# Fitting a minibinder to an OsmC peroxiredoxin

How do you grip a protein surface that is part charge and part grease? The site on this target, an OsmC family peroxiredoxin from Bacteroidota, is mostly helical and mixes arginines, lysines and a glutamate with tyrosine, methionine and proline. Charged groups are comfortable in water, so a binder has to compensate them for any water it displaces while also fitting the nonpolar surface beside them.

The target sequence: MSEITRPVKASLGKEHYATKLSIGPHQLLGDEPEKKGGGDAGPTPSELLLSALASCILITVRMYADRKEWPLESIEIEVDLAEREVQSDGFHSRIVKKLTLNGNLSEDQIERLMQVSERCPVAKTLLGHVTIENIN

The starting minibinder, 63 residues long: QQEEFEKYLSRLKEGFFSGDDKEIMIAMDKLEDMLKKNGGISKELIKEVERMLDKVMYKFIKQ

The predicted pose of the binder on its target:
């Protein structure tokens, strides 16, 4: 495989601030709320980030439960950016989440699913070392 | 307890290398249990176990 993910291609014209995002055959919109001068045609950039984390956690839990053949019916999560503070070394952020597991699961199975949910690759990327480089 | 960590870490690595998902799941399950109760285990061994568990999850999810 020649790449980790498909590239995200994005464009924004003169109008504030509906951003067109393309990932292979998939298309999304980002925006800003009207109170911040946007059109509210899609989630904000921060909300898109939280959405990636939420989706990654759900996929991780579903994958693990399926491989164990555990009776996980459905999974729900709420993810919120509770704090963001400007510091000399960047933004210090606190993201909070509440995961709900539905199914005929034992307490041990629930505990294990909660434990492994923290290993999702998006979470590990956010908590790890990231560089952002221009490749002009 | 350290010997048992090393045993299942070795099994996880072998399963990962050979592509044996069944062995990976067995070893992963044991290592996750043992991480909940890790008294007397060196920090270096814990870090290696954590790294391998994350590597396995990345393989399964491919994000």
């Amino acid at each position: 495989m020649s790449e980790i993910t498909r590239p995200v291609k994005a464009s924004l014209g003169k109008e504030h601030y509906a951003t067109k995002l393309s990932i292979g055959p998939h298309q999304l919109l980002g925006d800003e709320p009207e109170k911040k001068g946007g059109g509210d045609a899609g989630p904000t950039p921060s909300e898109l980030l939280l959405s990636a984390l939420a989706s990654c956690i759900l996929i991780t839990v579903r994958m693990y439960a399926d491989r164990k053949e555990w009776p996980l019916e459905s999974i729900e999560i709420e993810v919120d950016l509770a704090e963001r503070e400007v510091q000399s070394d960047g933004f210090h952020s606190r993201i909070v989440k509440k995961l709900t597991l539905n199914g005929n699961l034992s307490e041990d199975q629930i505990e294990r699913l909660m434990q492994v949910s923290e290993r999702c690759p998006v979470a590990k990327t956010l908590l790890g070392h990231v560089t952002i480089e221009n490749i002009n | 307890q350290q010997e048992e960590f090393e045993k299942y870490l070795s099994r996880l690595k072998e399963g990962f290398f050979s592509g044996d998902d069944k062995e990976i799941m067995i070893a992963m399950d044991k290592l996750e249990d043992m991480l909940k109760k890790n008294g007397g285990i060196s920090k270096e061994l814990i870090k290696e176990v954590e790294r391998m568990l994350d590597k396995v999850m990345y393989k399964f999810i491919k994000q």

Every structure and binding outcome here comes from computation, and none is measured. The binder faces the target with its second and third helices. Each variant carries one or more swaps in the binder and is compared with the parent sequence, meaning the best design up to that point.

1. D29S changes a helix 2 aspartate that hydrogen-bonds to the target's Y64 and R112 and forms salt bridges with K68 and R112. With this swap, predicted binding declines sharply, and no reliable bound structure emerges. Serine is short and neutral, so it probably cannot hold these partners together as a carboxylate does.

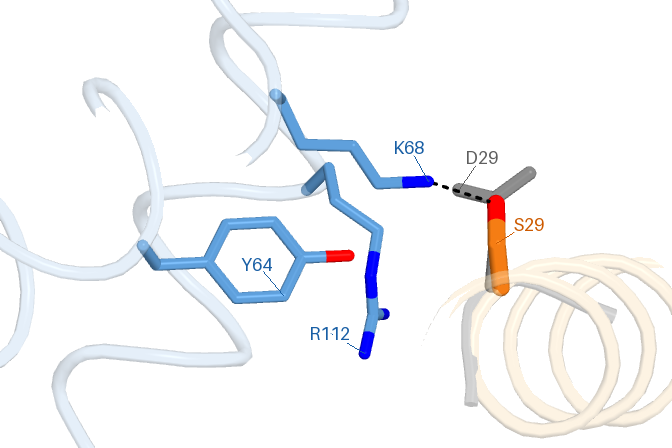
D29S near target Y64, K68 and R112, with the old side chain in gray, the new one in orange and target residues in blue. Here and below, any dashes link polar atoms that lie close in one sampled model; only those that persist from model to model count as bonds in the text.

2. K36R replaces a helix 2 lysine that lies against the target's E111 and Q115, pairing its charge with E111. The variant is predicted to bind less avidly than the parent sequence. Arginine keeps the E111 contacts but leaves Q115, suggesting that its broad tip fits less well despite the identical charge.

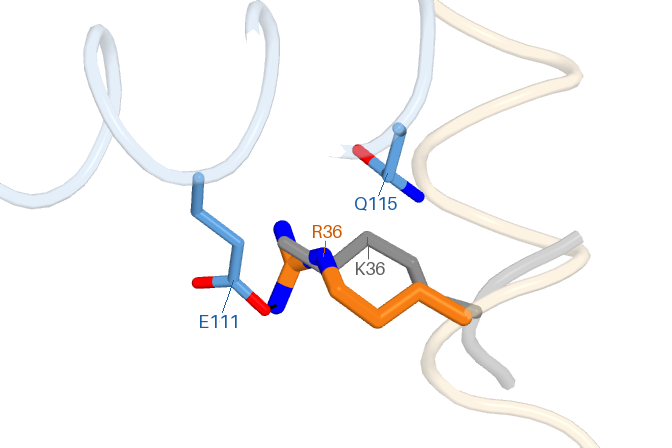
K36R with target E111 and Q115.

3. E32F alters a helix 2 glutamate that rests on the target's R112 and Q115, hydrogen-bonds to Q115 and forms a salt bridge with R119. The modelled variant associates about as readily as the parent sequence, which stays. The ring lies across R112, Q115, V116 and R119, and this added packing may offset the lost salt bridge.

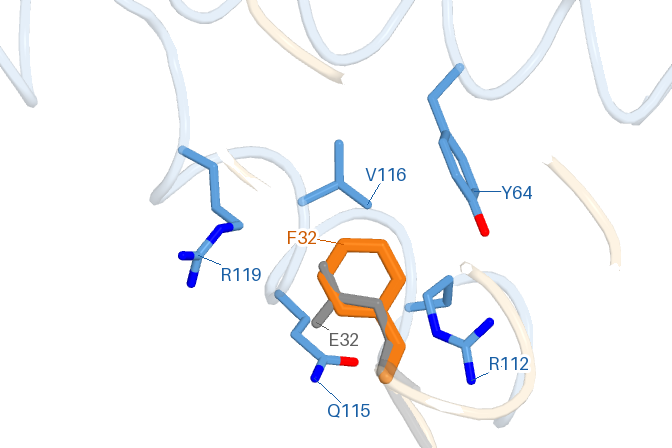
E32F with target Y64, R112, Q115, V116 and R119.

4. L35V, E50F and Y58L come together. L35 grazes the target's Q115 and R119, E50 forms a salt bridge with R119, and Y58 covers P121. The combination severely impairs predicted binding, leaving no dependable placement. It removes a charge and shrinks two side chains, but this variant cannot separate those effects.

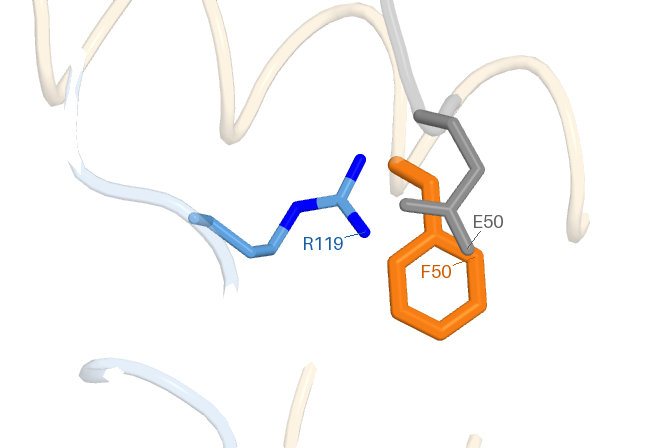
E50F with target R119.

5. L35V now appears alone, shortening the helix 2 leucine that skims the target's Q115 and R119. Predicted binding falls steeply, again without a trustworthy complex, so this swap could suffice to explain variant 4. Such faint contacts don't account for the loss. Valine favors helices less than leucine and may unsettle the binder itself.

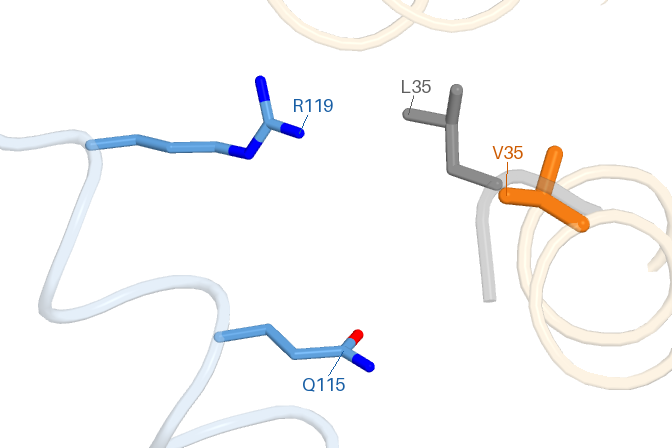
L35V with target Q115 and R119.

6. M28Q changes a helix 2 methionine that leans on the target's Y64. This variant is expected to bind less avidly than the parent sequence, and its position on the target is uncertain. Glutamine has a similar length, but its polar amide is probably a poorer partner for the aromatic ring.

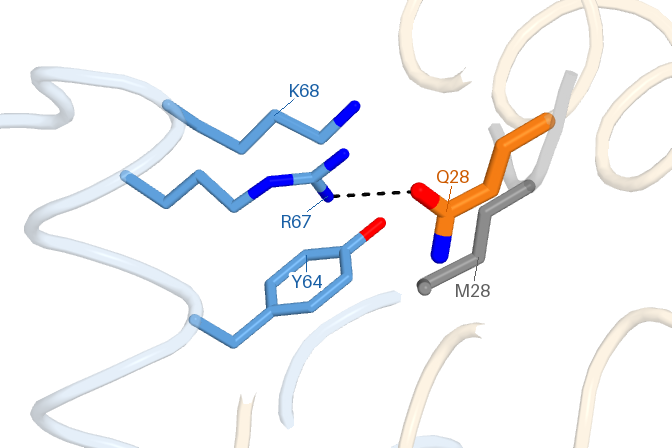
M28Q with target Y64, R67 and K68.

7. K62R sits at the end of helix 3, where the lysine makes no lasting target contact. The modelled variant associates about as readily as the parent sequence and is not kept. Arginine finds no regular partner either, consistent with a position outside the interface.

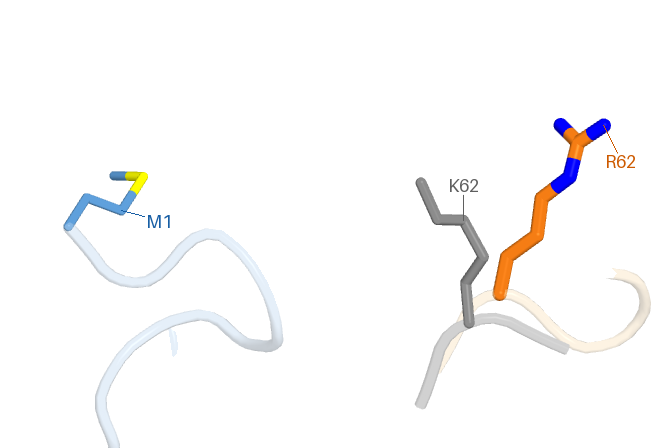
K62R with target M1.

8. M25I, E32R and K62T arrive as a set. M25 nestles against the target's Y64, R67 and K68, E32 engages R112, Q115 and R119, and K62 has no partner. Together they greatly impair predicted binding, and no convincing complex forms. Placing an arginine between target arginines could cause repulsion, though the other swaps may contribute.

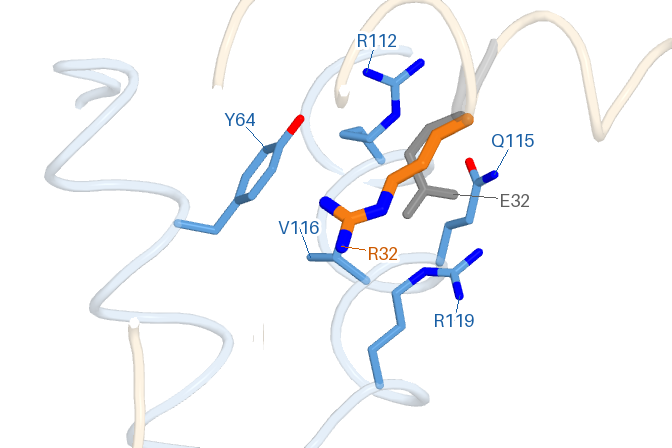
E32R, with the variant laid onto the earlier design's pose, beside target Y64, R112, Q115, V116 and R119.

9. I61W replaces a helix 3 isoleucine that touches the target's T60, M63 and P121. With this swap, predicted binding improves, and the variant becomes the parent sequence. Tryptophan retains M63 and P121, reaches C56 and I59, and hydrogen-bonds to T60. The indole seems well suited to a largely nonpolar patch containing a hydroxyl group.

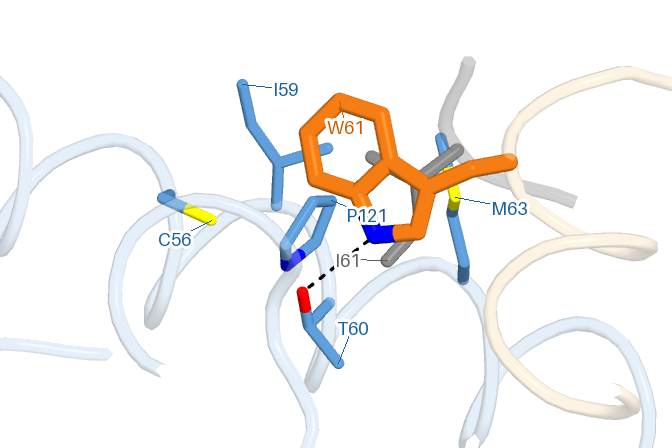
I61W with target C56, I59, T60, M63 and P121.

10. M57I changes a helix 3 methionine that now spans the target's Y64, V116 and R119. The variant is predicted to bind less avidly than the parent sequence. Isoleucine reaches only R119, while the binder's M28 loses Y64 and its E32 trades polar partners. In these surroundings, the shorter side chain may leave a gap.

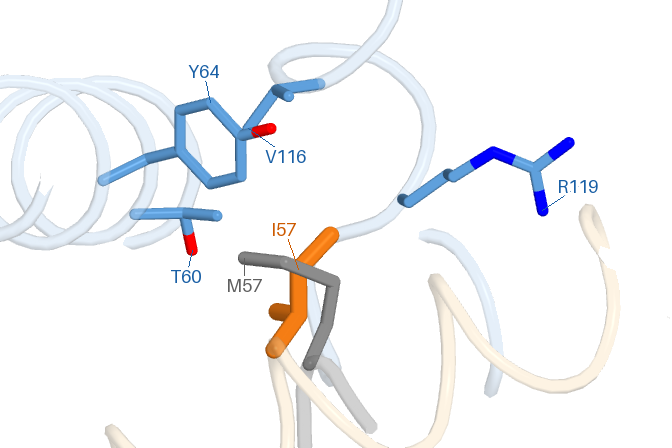
M57I with target T60, Y64, V116 and R119.

11. E32L revisits the glutamate that contacts the target's R112, Q115 and R119. The modelled variant associates more readily than the parent sequence and takes its place. Leucine rests on R112 and Q115 and keeps the backbone hydrogen bond to Q115, while the binder's E50 gains a backbone hydrogen bond to R119. Leucine may suit the hydrocarbon stems of these target residues, though the contacts don't explain why phenylalanine brought no gain.

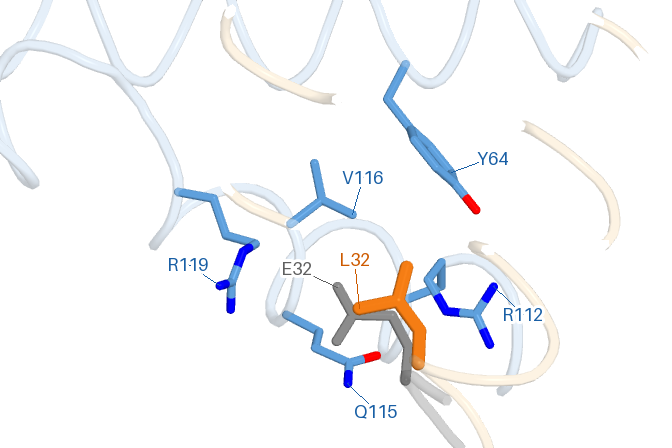
E32L with target Y64, R112, Q115, V116 and R119.

12. K47A trims a helix 3 lysine with no persistent target contact. The swap has essentially no effect on predicted binding and is not carried forward. Alanine also stays clear of the target, so this charge appears dispensable.

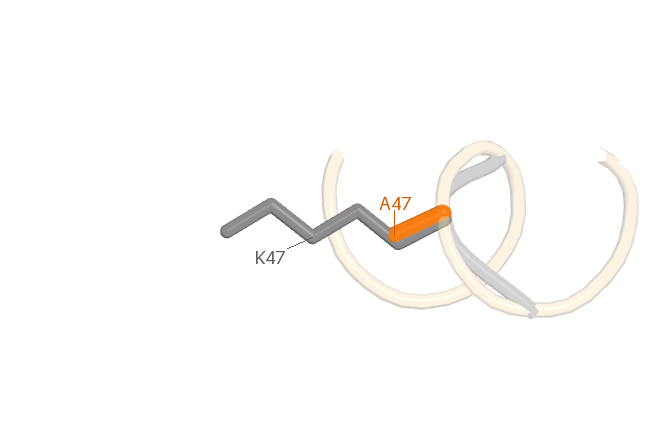
K47A, with no target residue close enough to draw.

13. L32F, L35V and F60M are combined. L32 sits on the target's R112 and Q115, L35 brushes Q115, and F60 lies against R67. With these swaps, predicted binding declines. F32 adds V116 and R119, M60 adds M63 and Y64, and V35 loses touch, so more contacts need not mean a better design. Valine is a suspect after variant 5, but it is not isolated here.

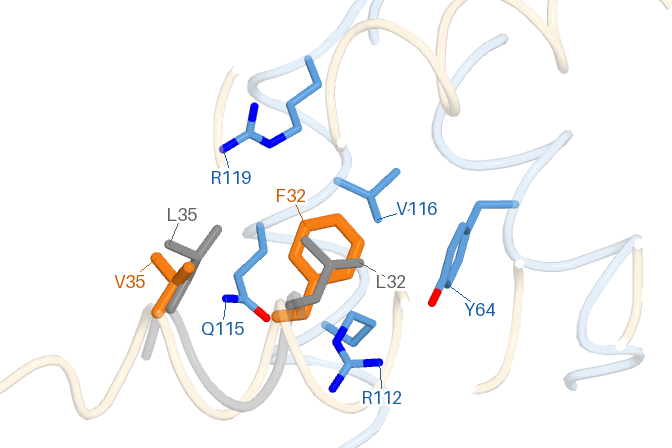
L32F and L35V with target Y64, R112, Q115, V116 and R119.

14. L53I reshapes a helix 3 leucine that abuts the target's R119. The variant is expected to bind about as well as the parent sequence, which is retained. Isoleucine holds the same contact, and gains by the binder's D21 and M25 may balance losses by its M57.

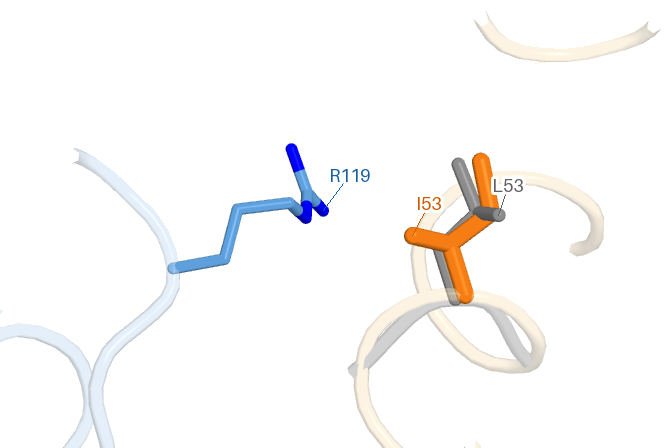
L53I with target R119.

15. F60D replaces the helix 3 phenylalanine resting on the target's R67. The modelled variant associates less readily than the parent sequence. Aspartate forms a salt bridge with R67, but the ring's packing is gone, and the binder's K36 and M57 lose packing too. An exposed ion pair probably repays less than covering this surface does.

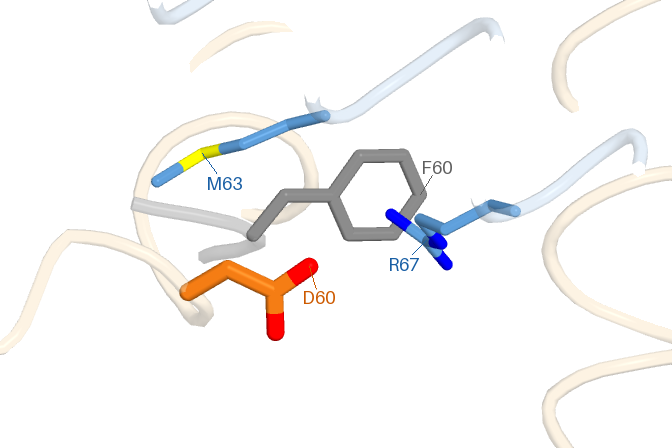
F60D with target M63 and R67.

16. L35M, E50D and L53R come next. L35 lightly touches the target's Q115, E50 holds R119 by a salt bridge and a backbone hydrogen bond, and L53 also lies against R119. The set badly impairs predicted binding, with no credible docking position. A shorter acid and a new positive charge could both disturb the grip on R119, but no swap is tested separately.

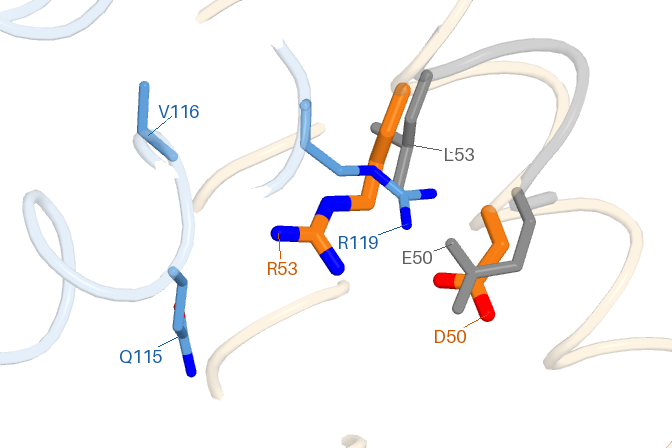
E50D and L53R with target Q115, V116 and R119.

17. N38P, M57I and F60W enter together. N38 is in a loop with no regular target contact, M57 touches the target's V116 and R119, and F60 meets R67. With these swaps, predicted binding improves greatly, and all three join the parent sequence. W60 spreads over M63, Y64 and R67, I57 touches only R119, and P38 stays off the target. The binder's E50 exchanges its R119 salt bridge for packing, and L53 lets go. The larger ring might compensate for M57I, unfavorable in variant 10, or proline might stiffen the loop, but credit belongs to the set.

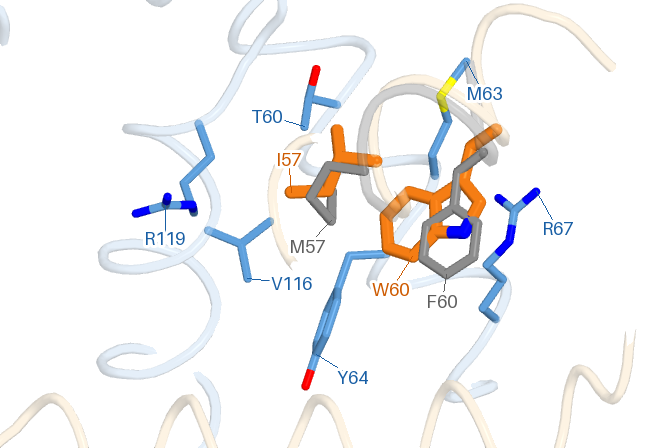
F60W and M57I with target T60, M63, Y64, R67, V116 and R119.

18. M25E changes the helix 2 methionine lying across the target's Y64, R67 and K68. The variant is predicted to bind less avidly than the parent sequence. Glutamate forms a salt bridge with K68 but gives up that packing. As at position 60, an ion pair seems a poor trade for nonpolar coverage.

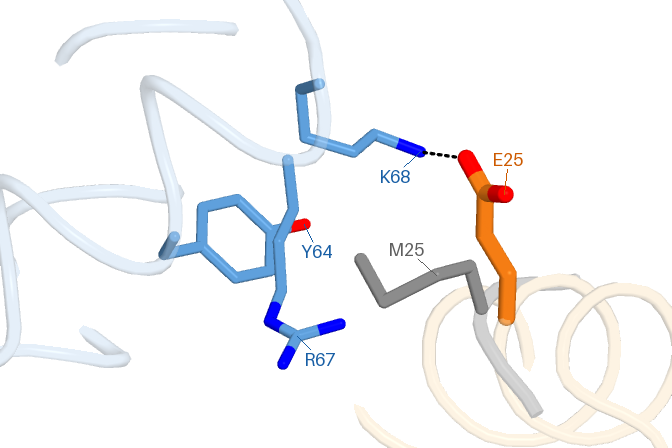
M25E with target Y64, R67 and K68.

The best design overall is variant 17, carrying E32L, N38P, M57I, F60W and I61W. Its interface is modelled with confidence, and it is predicted to bind far better than the start.

The final sequence: QQEEFEKYLSRLKEGFFSGDDKEIMIAMDKLLDMLKKPGGISKELIKEVERMLDKVIYKWWKQ

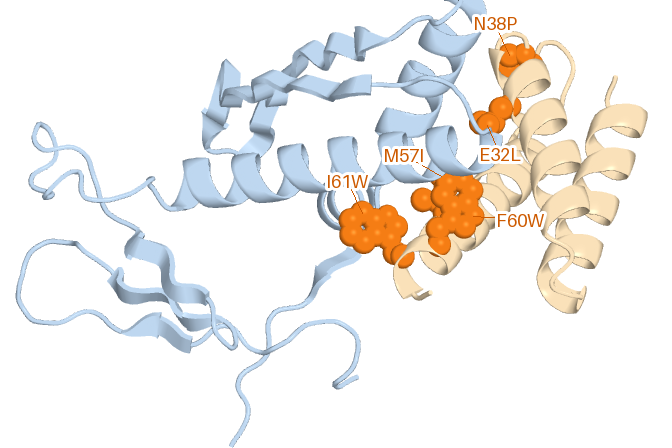
The whole final complex, with the target pale blue, the binder pale orange and side chains that differ from the start as orange spheres.

For this target, the predictions favor broad nonpolar contact framed by well-placed charges. Helix 3 does best with tryptophan at binder position 61, against the target's C56, I59, T60, M63 and P121. A second tryptophan at 60 covers M63, Y64 and R67, though its support comes only from a combined swap. Helix 2 favors methionines at 25 and 28 around the target's Y64, and leucine at 32 against R112 and Q115.

Among the binder's charges, the predictions favor aspartate at 29, facing the target's K68 and R112, and lysine at 36, facing E111. Binder D33 and D54 also form salt bridges, but their importance is untested. Positions 47 and 62 appear tolerant.

The predictions discourage valine at 35, glutamine at 28, isoleucine at 57 on its own and, more tentatively, new positive charges near the target's R119. They also advise against turning the nonpolar side chains at 25 or 60 into acids just because a target lysine or arginine is within reach.